# Substitutions in a minibinder against a DUF302 domain-containing protein

Target, a DUF302 domain-containing protein from Alphaproteobacteria: MQVIPSSQSFDKLVESLKTAIASHKMGLVTQACGSCGAKAQGYDIPGNFVAGVFRNDFARRLFAIHVPAGIEAPIRFYVTENADGTATLTYRLPSAIFAAYEVPALAPLGTELDEIFTAITKDAVK

Starting binder, 75 residues: SRRLTRAEFERVIRRFESKYADQFRASFEAQFFPDGADEADLEMMERQNGPDEMGPEEYAAFREFMRLLREALAQ

Folding the sequences together gives this model.
């Protein structure tokens, strides 16, 4: 699991993450703001956001190799607010996610996605 | 079945004056091109991007983006 602290506020890190996803030509295909949903119900909790990230061509390769691993798509970034008002970016490396399936043909896809997710992370936490 | 073309999508992007344009473009392209999107695809996208999942400014921009896409698809 990759856990990357940032000096940015929760809102700023979420914005930076979305910008980085777009600049790397990946899709923000799902999003869930747990703190937004809680606030709508009257509960004030620390920032909590999940971004589901993928691209259709990678999805088709994944399904062609091993359909059960499709449950892992879209692959998620997680942003949480720290007690000091900064935020943390968390994700699992795609290669580590796919390794659990013990399907060797997934490894090249995992490695390609690792490079993309690492680049997105580097840009998001700057 | 009627699918939104790349040319129609580019025209939508040019009309969509928002700081969220790059984000929404990348997400749409990642999901629906090269084949393009039909009405069912747009309905799915709307269901997955509800008002409680993003801030009110971003959601308002998303609603306008969807409106422009539906307008283009209807032509």

The site combines helical target residues, including Lys18, Ala22 and Asn56, with strand residues between Leu28 and Cys33. Helix 2 of the binder supplies most of the starting contacts, including hydrogen bonds from its Ser27 and Ala30 to the backbone of target Leu28 and Asn56, respectively. Binder loop residues Glu53 and Met54 lie against target Gln31, and binder Glu58 forms a salt bridge with target Lys18.

All structures and binding outcomes here are computational predictions, with no experimental measurement behind them. Each trial is compared with the parent sequence, the best design up to that point.

## Trial 1: Q31N/E53F/L68R

Q31N/E53F/L68R is predicted to weaken binding, and the parent sequence stays. In the parent, binder Gln31 rests on target Val29, while binder Glu53 contacts target Gln31 and Ala32 and hydrogen-bonds to the Cys33 backbone. Binder Leu68, in helix 4, has no consistent target contact. The variant cannot be placed reliably on the target, so its contacts are unknown, and no single substitution can be blamed.

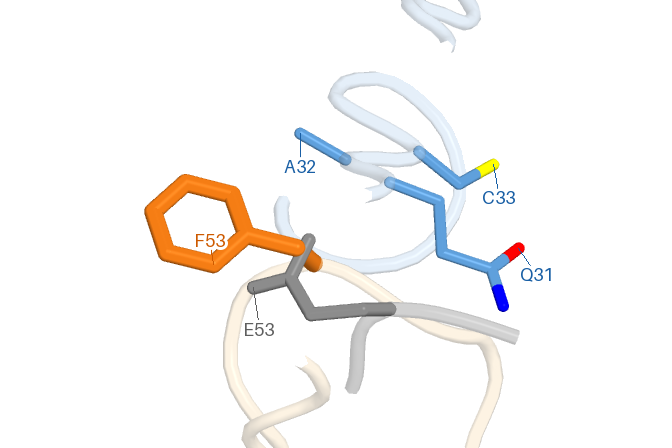
Binder E53F beside target Gln31, Ala32 and Cys33, with the old side chain gray, the new one orange and target residues blue. These views use one predicted model apiece and draw its polar contacts as dashes; only those that persist from model to model count as bonds in the text.

## Trial 2: S27Y

S27Y is predicted to destabilize the complex and is not kept. Binder Ser27 hydrogen-bonds to the backbone of target Leu28, whereas the tyrosine variant has no well-defined binding mode. A bond from so short a side chain implies that helix 2 runs close to the target strand, probably too close for an aromatic ring.

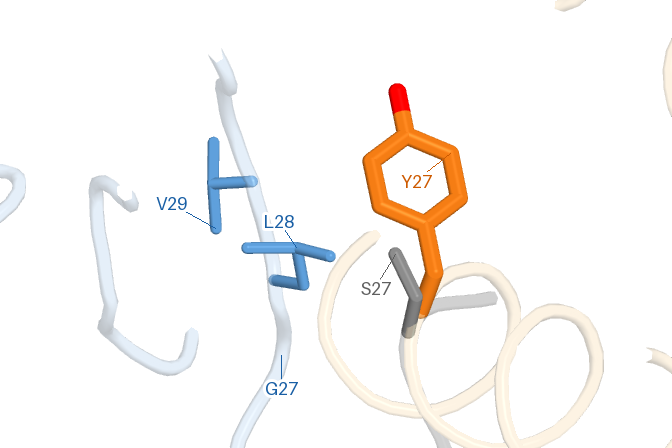
Binder S27Y with target Gly27, Leu28 and Val29.

## Trial 3: D52E

With D52E, predicted affinity rises, and the variant becomes the parent sequence. Binder Asp52, in a loop, grazes target Cys33, Cys36, Gly37 and Ala40. Glutamate keeps the charge and adds a methylene group, yet brushes only the cysteines, and binder Met54 loses its packing against target Gln31. These contacts do not explain the gain.

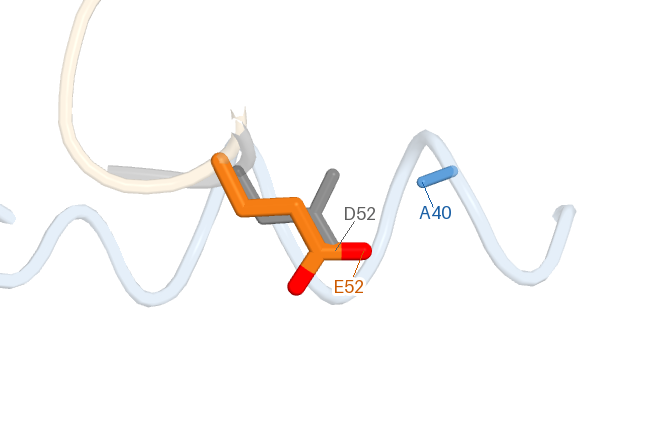
Binder D52E with target Ala40.

## Trial 4: Q23L/A26S/E52K/E53L

Q23L/A26S/E52K/E53L is predicted to strengthen binding, and all four substitutions are carried forward. In helix 2, binder Leu23 keeps the glutamine's contacts with target Lys18 and Leu28 and adds Ala22. Binder Ser26 still lies against target Ala22, but also reaches Lys25 and hydrogen-bonds to the Met26 backbone. Nearby, binder Ser27 settles against target Gly27.

The binder loop loosens: Lys52 has no persistent contact, and Leu53 only skims target Gln31 and Ala32, where Glu53 packed against the former. The gain may therefore come from helix 2, with leucine suiting a largely nonpolar patch and serine supplying a hydroxyl, but the substitutions are not tested separately.

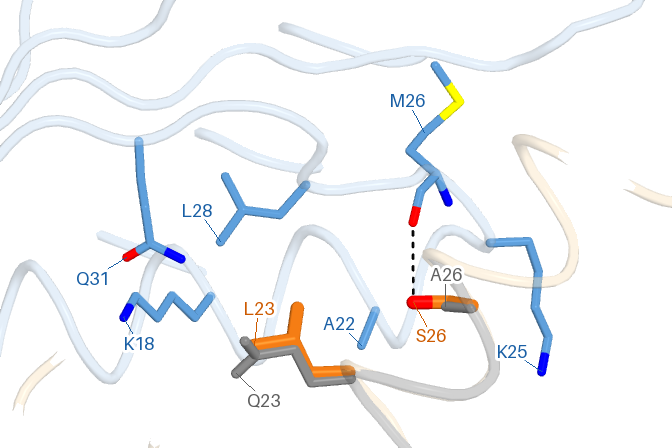
Binder Q23L and A26S with target Lys18, Ala22, Lys25, Met26, Leu28 and Gln31.

## Trial 5: E58D

E58D is predicted to diminish binding sharply, so the parent sequence keeps Glu58 in helix 4. Both acids form a salt bridge with target Lys18, but the shorter aspartate also sits near the negative charge of target Glu15. Binder Ser26 loses contact with target Lys25, and binder Phe33 loses a backbone hydrogen bond to target Asn56. Charge repulsion and a shift in the binder's seating are plausible causes.

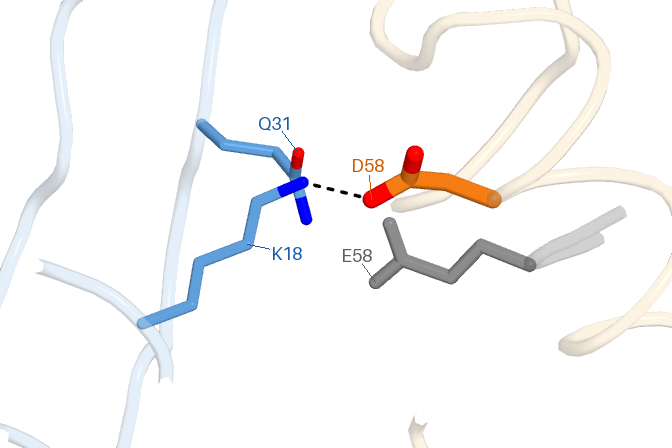
Binder E58D with target Lys18 and Gln31.

## Trial 6: A37P

Predicted affinity falls steeply with A37P, which is discarded. Neither alanine nor proline at this loop position contacts the target consistently, yet binder Ser26 and Ser27 lose their packing against target Lys25 and Gly27, respectively. Proline restricts backbone geometry and may reshape the loop enough to disturb helix 2.

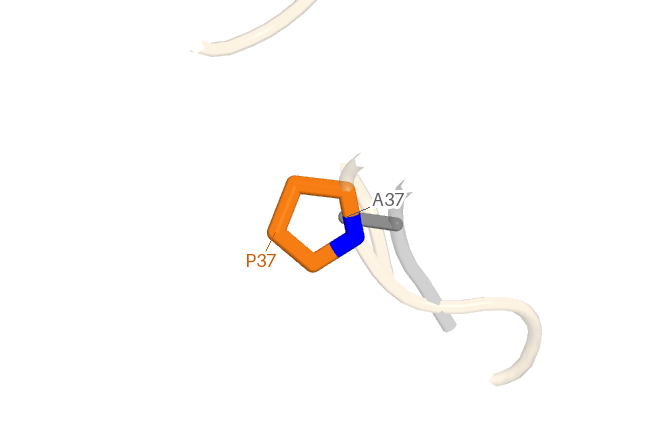
Binder A37P, with no target residue near enough to be drawn.

## Trial 7: F32L

F32L is predicted to destabilize the complex greatly, leaving the parent sequence unchanged. Binder Phe32, in helix 2, makes only glancing contact with target Asn56, and the leucine variant yields no dependable bound model. So slight a contact does not account for the loss, although the ring might support the binder's own fold.

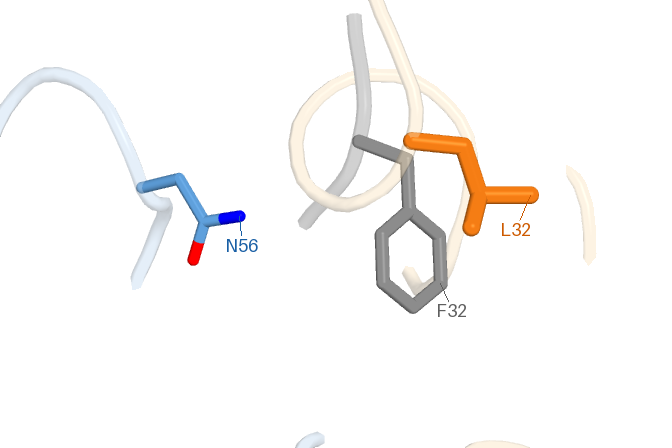
Binder F32L with target Asn56.

## Trial 8: S27K

S27K is predicted to weaken binding severely and is dropped. Binder Ser27 fits against target Gly27 and hydrogen-bonds to the Leu28 backbone; with lysine, the binder's placement becomes uncertain. Lysine and tyrosine differ in chemistry but both far exceed serine in size, which suggests that space is limited here.

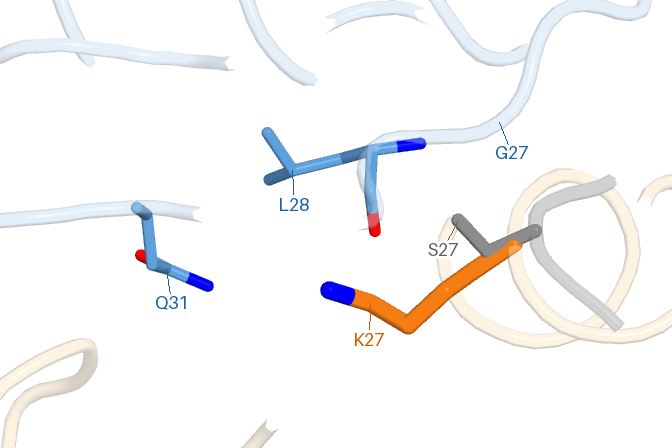
Binder S27K, laid onto the parent's pose, with target Gly27, Leu28 and Gln31.

## Trial 9: S18N/Q31N/L53F/M54F

With S18N/Q31N/L53F/M54F, predicted affinity falls far below that of the parent sequence, which is retained. In the parent, binder Gln31 lies against target Val29 and Phe54 and makes a backbone hydrogen bond to Asn56. Among the binder's loop residues, Ser18 has no steady partner, while Leu53 and Met54 lightly touch the strand around target Gln31. The variant's contacts cannot be assigned. Asparagine may be too short to preserve the packing, but the added rings could also contribute.

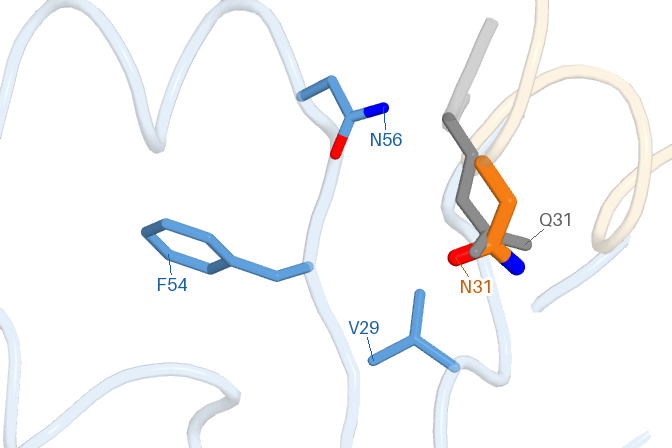
Binder Q31N with target Val29, Phe54 and Asn56.

## Trial 10: L23V/E29Y/Q31R/L53S

L23V/E29Y/Q31R/L53S is predicted to diminish binding greatly and is not adopted. No reliable bound arrangement emerges. Valine shortens binder Leu23, which spans target Lys18, Ala22 and Leu28, and arginine puts a charge where binder Gln31 meets nonpolar target Val29 and Phe54. Either could be costly, though their effects cannot be separated from changes at binder Glu29 and Leu53, both marginal contacts.

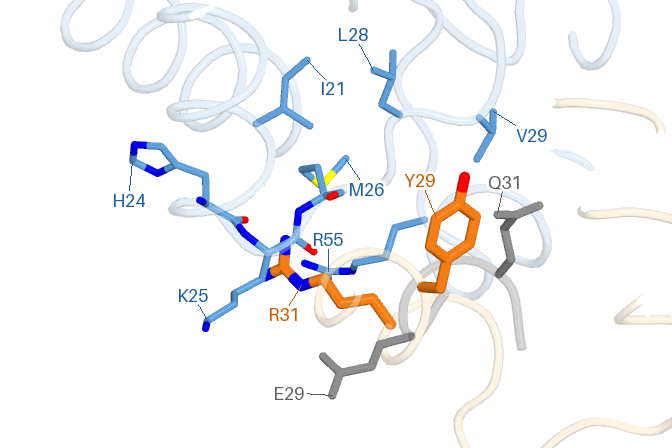
Binder Q31R and E29Y, laid onto the parent's pose, with target Ile21, His24, Lys25, Met26, Leu28, Val29 and Arg55.

## Trial 11: S26L/E29S/A30N

S26L/E29S/A30N is predicted to destabilize the complex markedly, and the parent sequence stands. Leucine removes the hydroxyl of binder Ser26, which hydrogen-bonds to the target Met26 backbone. Asparagine enlarges binder Ala30, which sits against target Arg55 and shares a main-chain hydrogen bond with Asn56. Binder Glu29 only grazes target Asn56. Crowding along helix 2 is a reasonable inference, but there is no trustworthy model of the variant complex to confirm it.

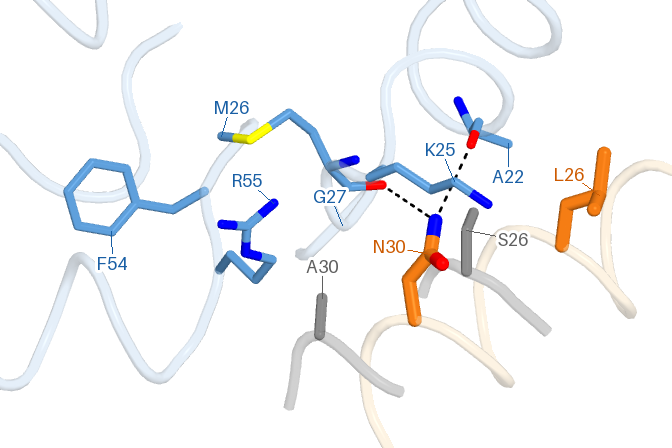
Binder A30N and S26L with target Ala22, Lys25, Met26, Gly27, Phe54 and Arg55.

## Trial 12: S26Q/Q31N/L53F/M54T

Predicted affinity falls sharply with S26Q/Q31N/L53F/M54T, and the set is rejected. It lengthens binder Ser26, next to target Ala22, Lys25 and Met26, and shortens binder Gln31, next to target Val29 and Phe54. The lightly engaged binder Leu53 and Met54 also change. The new binding mode is unresolved. Q31N and L53F recur from trial 9, making them suspects without isolating either.

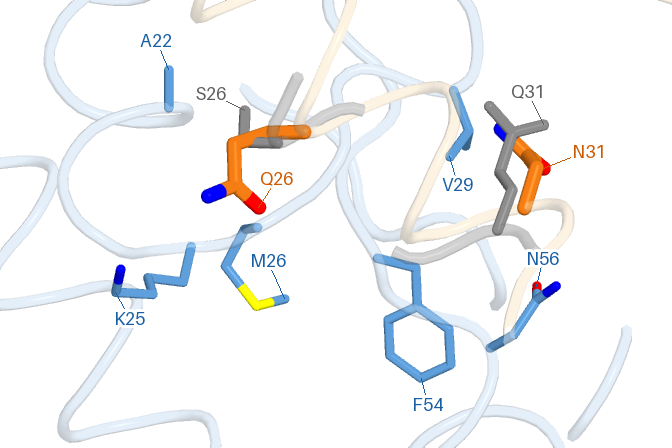
Binder S26Q and Q31N with target Ala22, Lys25, Met26, Val29, Phe54 and Asn56.

## Trial 13: N49A/K52E/G55M

N49A/K52E/G55M is predicted to boost binding and gives the new parent sequence. Beforehand, none of these loop positions has a lasting target contact. Binder Ala49 still has none, but the restored Glu52 forms a main-chain hydrogen bond with target Gly37, and binder Met55 reaches target Asp11 and Val14.

Between them, binder Leu53 now packs against target Ala32 and bonds backbone to backbone with Cys33, while binder Met54 regains target Gln31. Binder Ser26 loses target Lys25. Closer seating of the whole loop probably underlies the gain, which cannot be credited to one substitution.

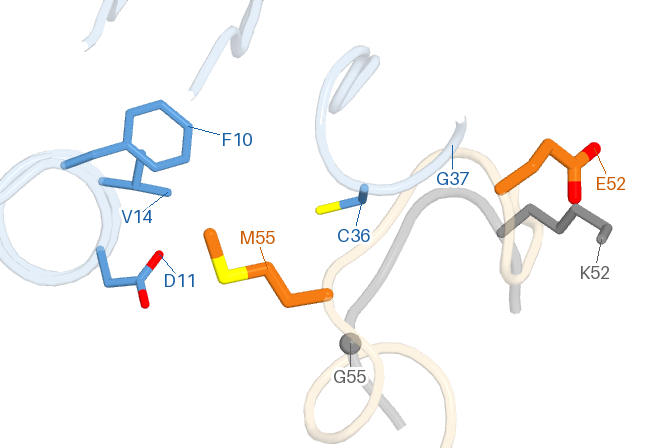
Binder G55M and K52E with target Phe10, Asp11, Val14, Cys36 and Gly37.

## Trial 14: E52H

E52H leaves predicted affinity essentially unchanged, and the parent sequence keeps Glu52. The main-chain hydrogen bond to target Gly37 gives way to faint contacts with Cys33 and Gly37, and binder Met55 slips off target Val14. Neither those lost interactions nor the negative charge at binder position 52 appears essential.

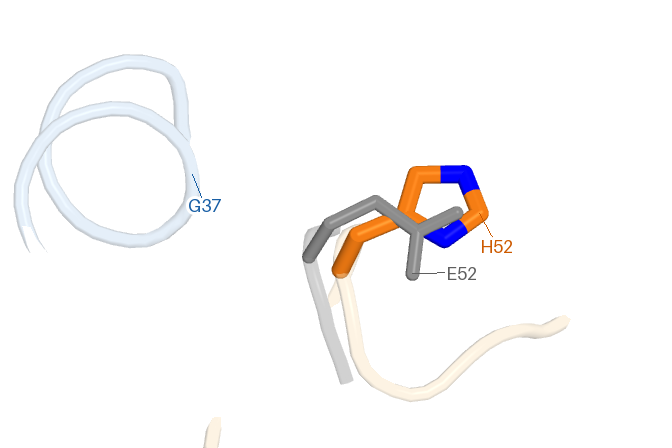
Binder E52H with target Gly37.

## Trial 15: M54F

M54F is predicted to weaken binding substantially and is not kept. Binder Met54 packs against target Gln31, whereas phenylalanine only brushes target Gln31, Cys33 and Cys36. Binder Met55 gains contact with target Phe49, but binder Glu58 loses its packing against target Lys18. The rigid ring probably cannot follow this surface as flexible methionine does.

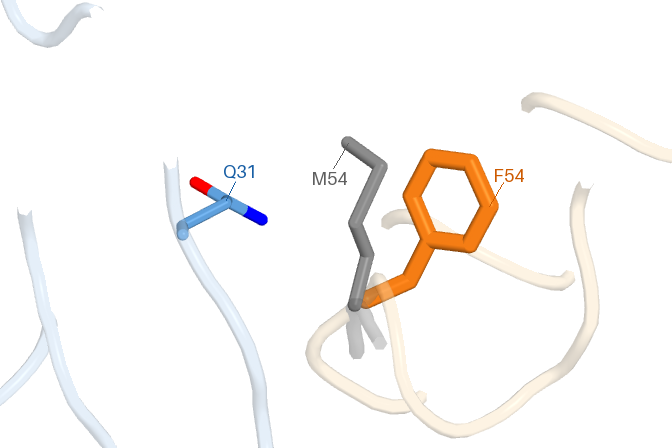
Binder M54F with target Gln31.

## Trial 16: E17R

E17R is predicted to stabilize the complex and enters the parent sequence. Neither residue at this loop position holds a steady contact with the target. Elsewhere, binder Gln31 recovers packing against target Phe54, while binder Lys19 loses a salt bridge with target Glu15. Binder Met55 and Glu58 also lose packing against target Val14 and Lys18, respectively. The charge reversal may act indirectly, as the contacts offer no clear explanation.

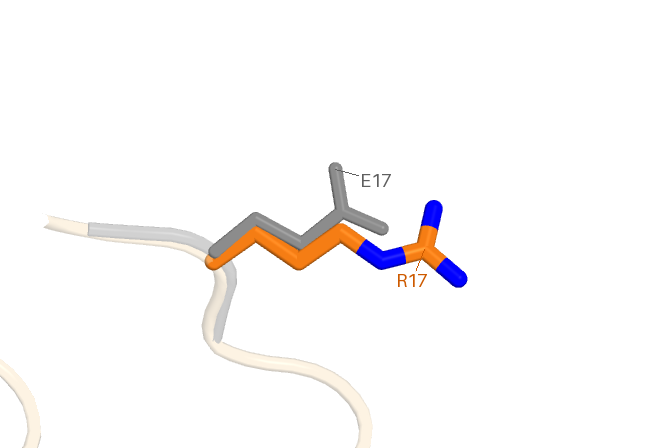
Binder E17R, with no target residue near enough to be drawn.

## Trial 17: L23F/Q31N/E52D

With L23F/Q31N/E52D, predicted affinity falls steeply, and the parent sequence stays. Phenylalanine adds bulk where binder Leu23 meets target Lys18 and Leu28. Asparagine shortens binder Gln31 beside target Val29 and Phe54, and aspartate shortens binder Glu52, now only skimming target Cys33 and Gly37. The variant cannot be positioned with confidence, so a poorer fit of helix 2 remains a conjecture.

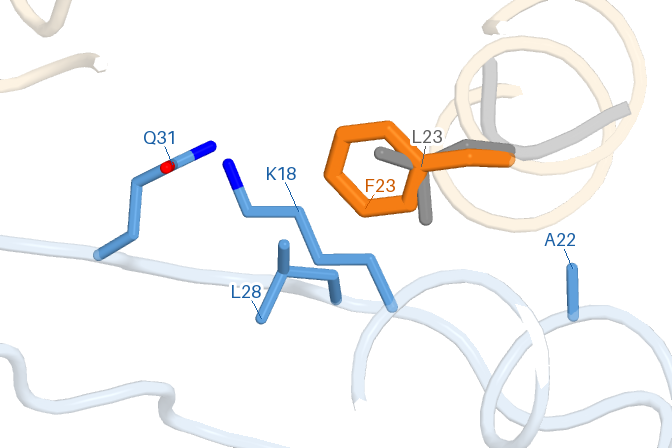
Binder L23F with target Lys18, Ala22, Leu28 and Gln31.

## The final design

The best design is that of trial 16, carrying E17R/Q23L/A26S/N49A/D52E/E53L/G55M relative to the start. It is predicted to bind far more strongly than the starting binder, with a confidently modelled interface.

Final sequence: SRRLTRAEFERVIRRFRSKYADLFRSSFEAQFFPDGADEADLEMMERQAGPELMMPEEYAAFREFMRLLREALAQ

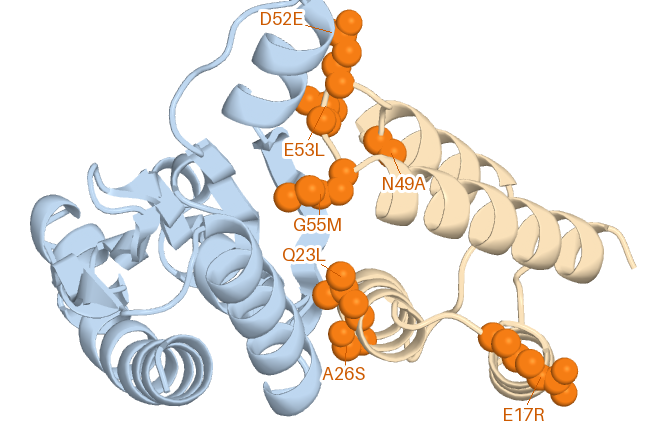
The final complex, with the target pale blue, the binder pale orange and side chains that differ from the start as orange spheres.

## What the target wants from a binder

The predictions favor a helix that lies close to the target backbone. Binder Ser26 and Ser27 offer small hydroxyl side chains to target Met26 and Leu28, and compact binder Ala30 fits against target Arg55 while bonding to Asn56. On either side, binder Leu23 provides aliphatic packing against target Lys18 and Leu28, and binder Gln31 has the length to reach target Val29 and Phe54. Binder Gln31 and Phe33 add backbone hydrogen bonds to target Asn56.

Beyond this helix, the predictions favor binder Leu53 along target Ala32 and Cys33, a flexible binder Met54 against target Gln31, and the full reach of binder Glu58, which pairs with target Lys18 and hydrogen-bonds to target Gln31. Binder position 52 accepts glutamate or histidine.

Single substitutions argue against large residues at binder position 27, leucine at 32, proline at 37, phenylalanine at 54 and aspartate at 58. Enlarging binder Ser26 or Ala30, or replacing Leu23 or Gln31, also accompanies weaker predicted binding, although that evidence comes only from combined substitutions.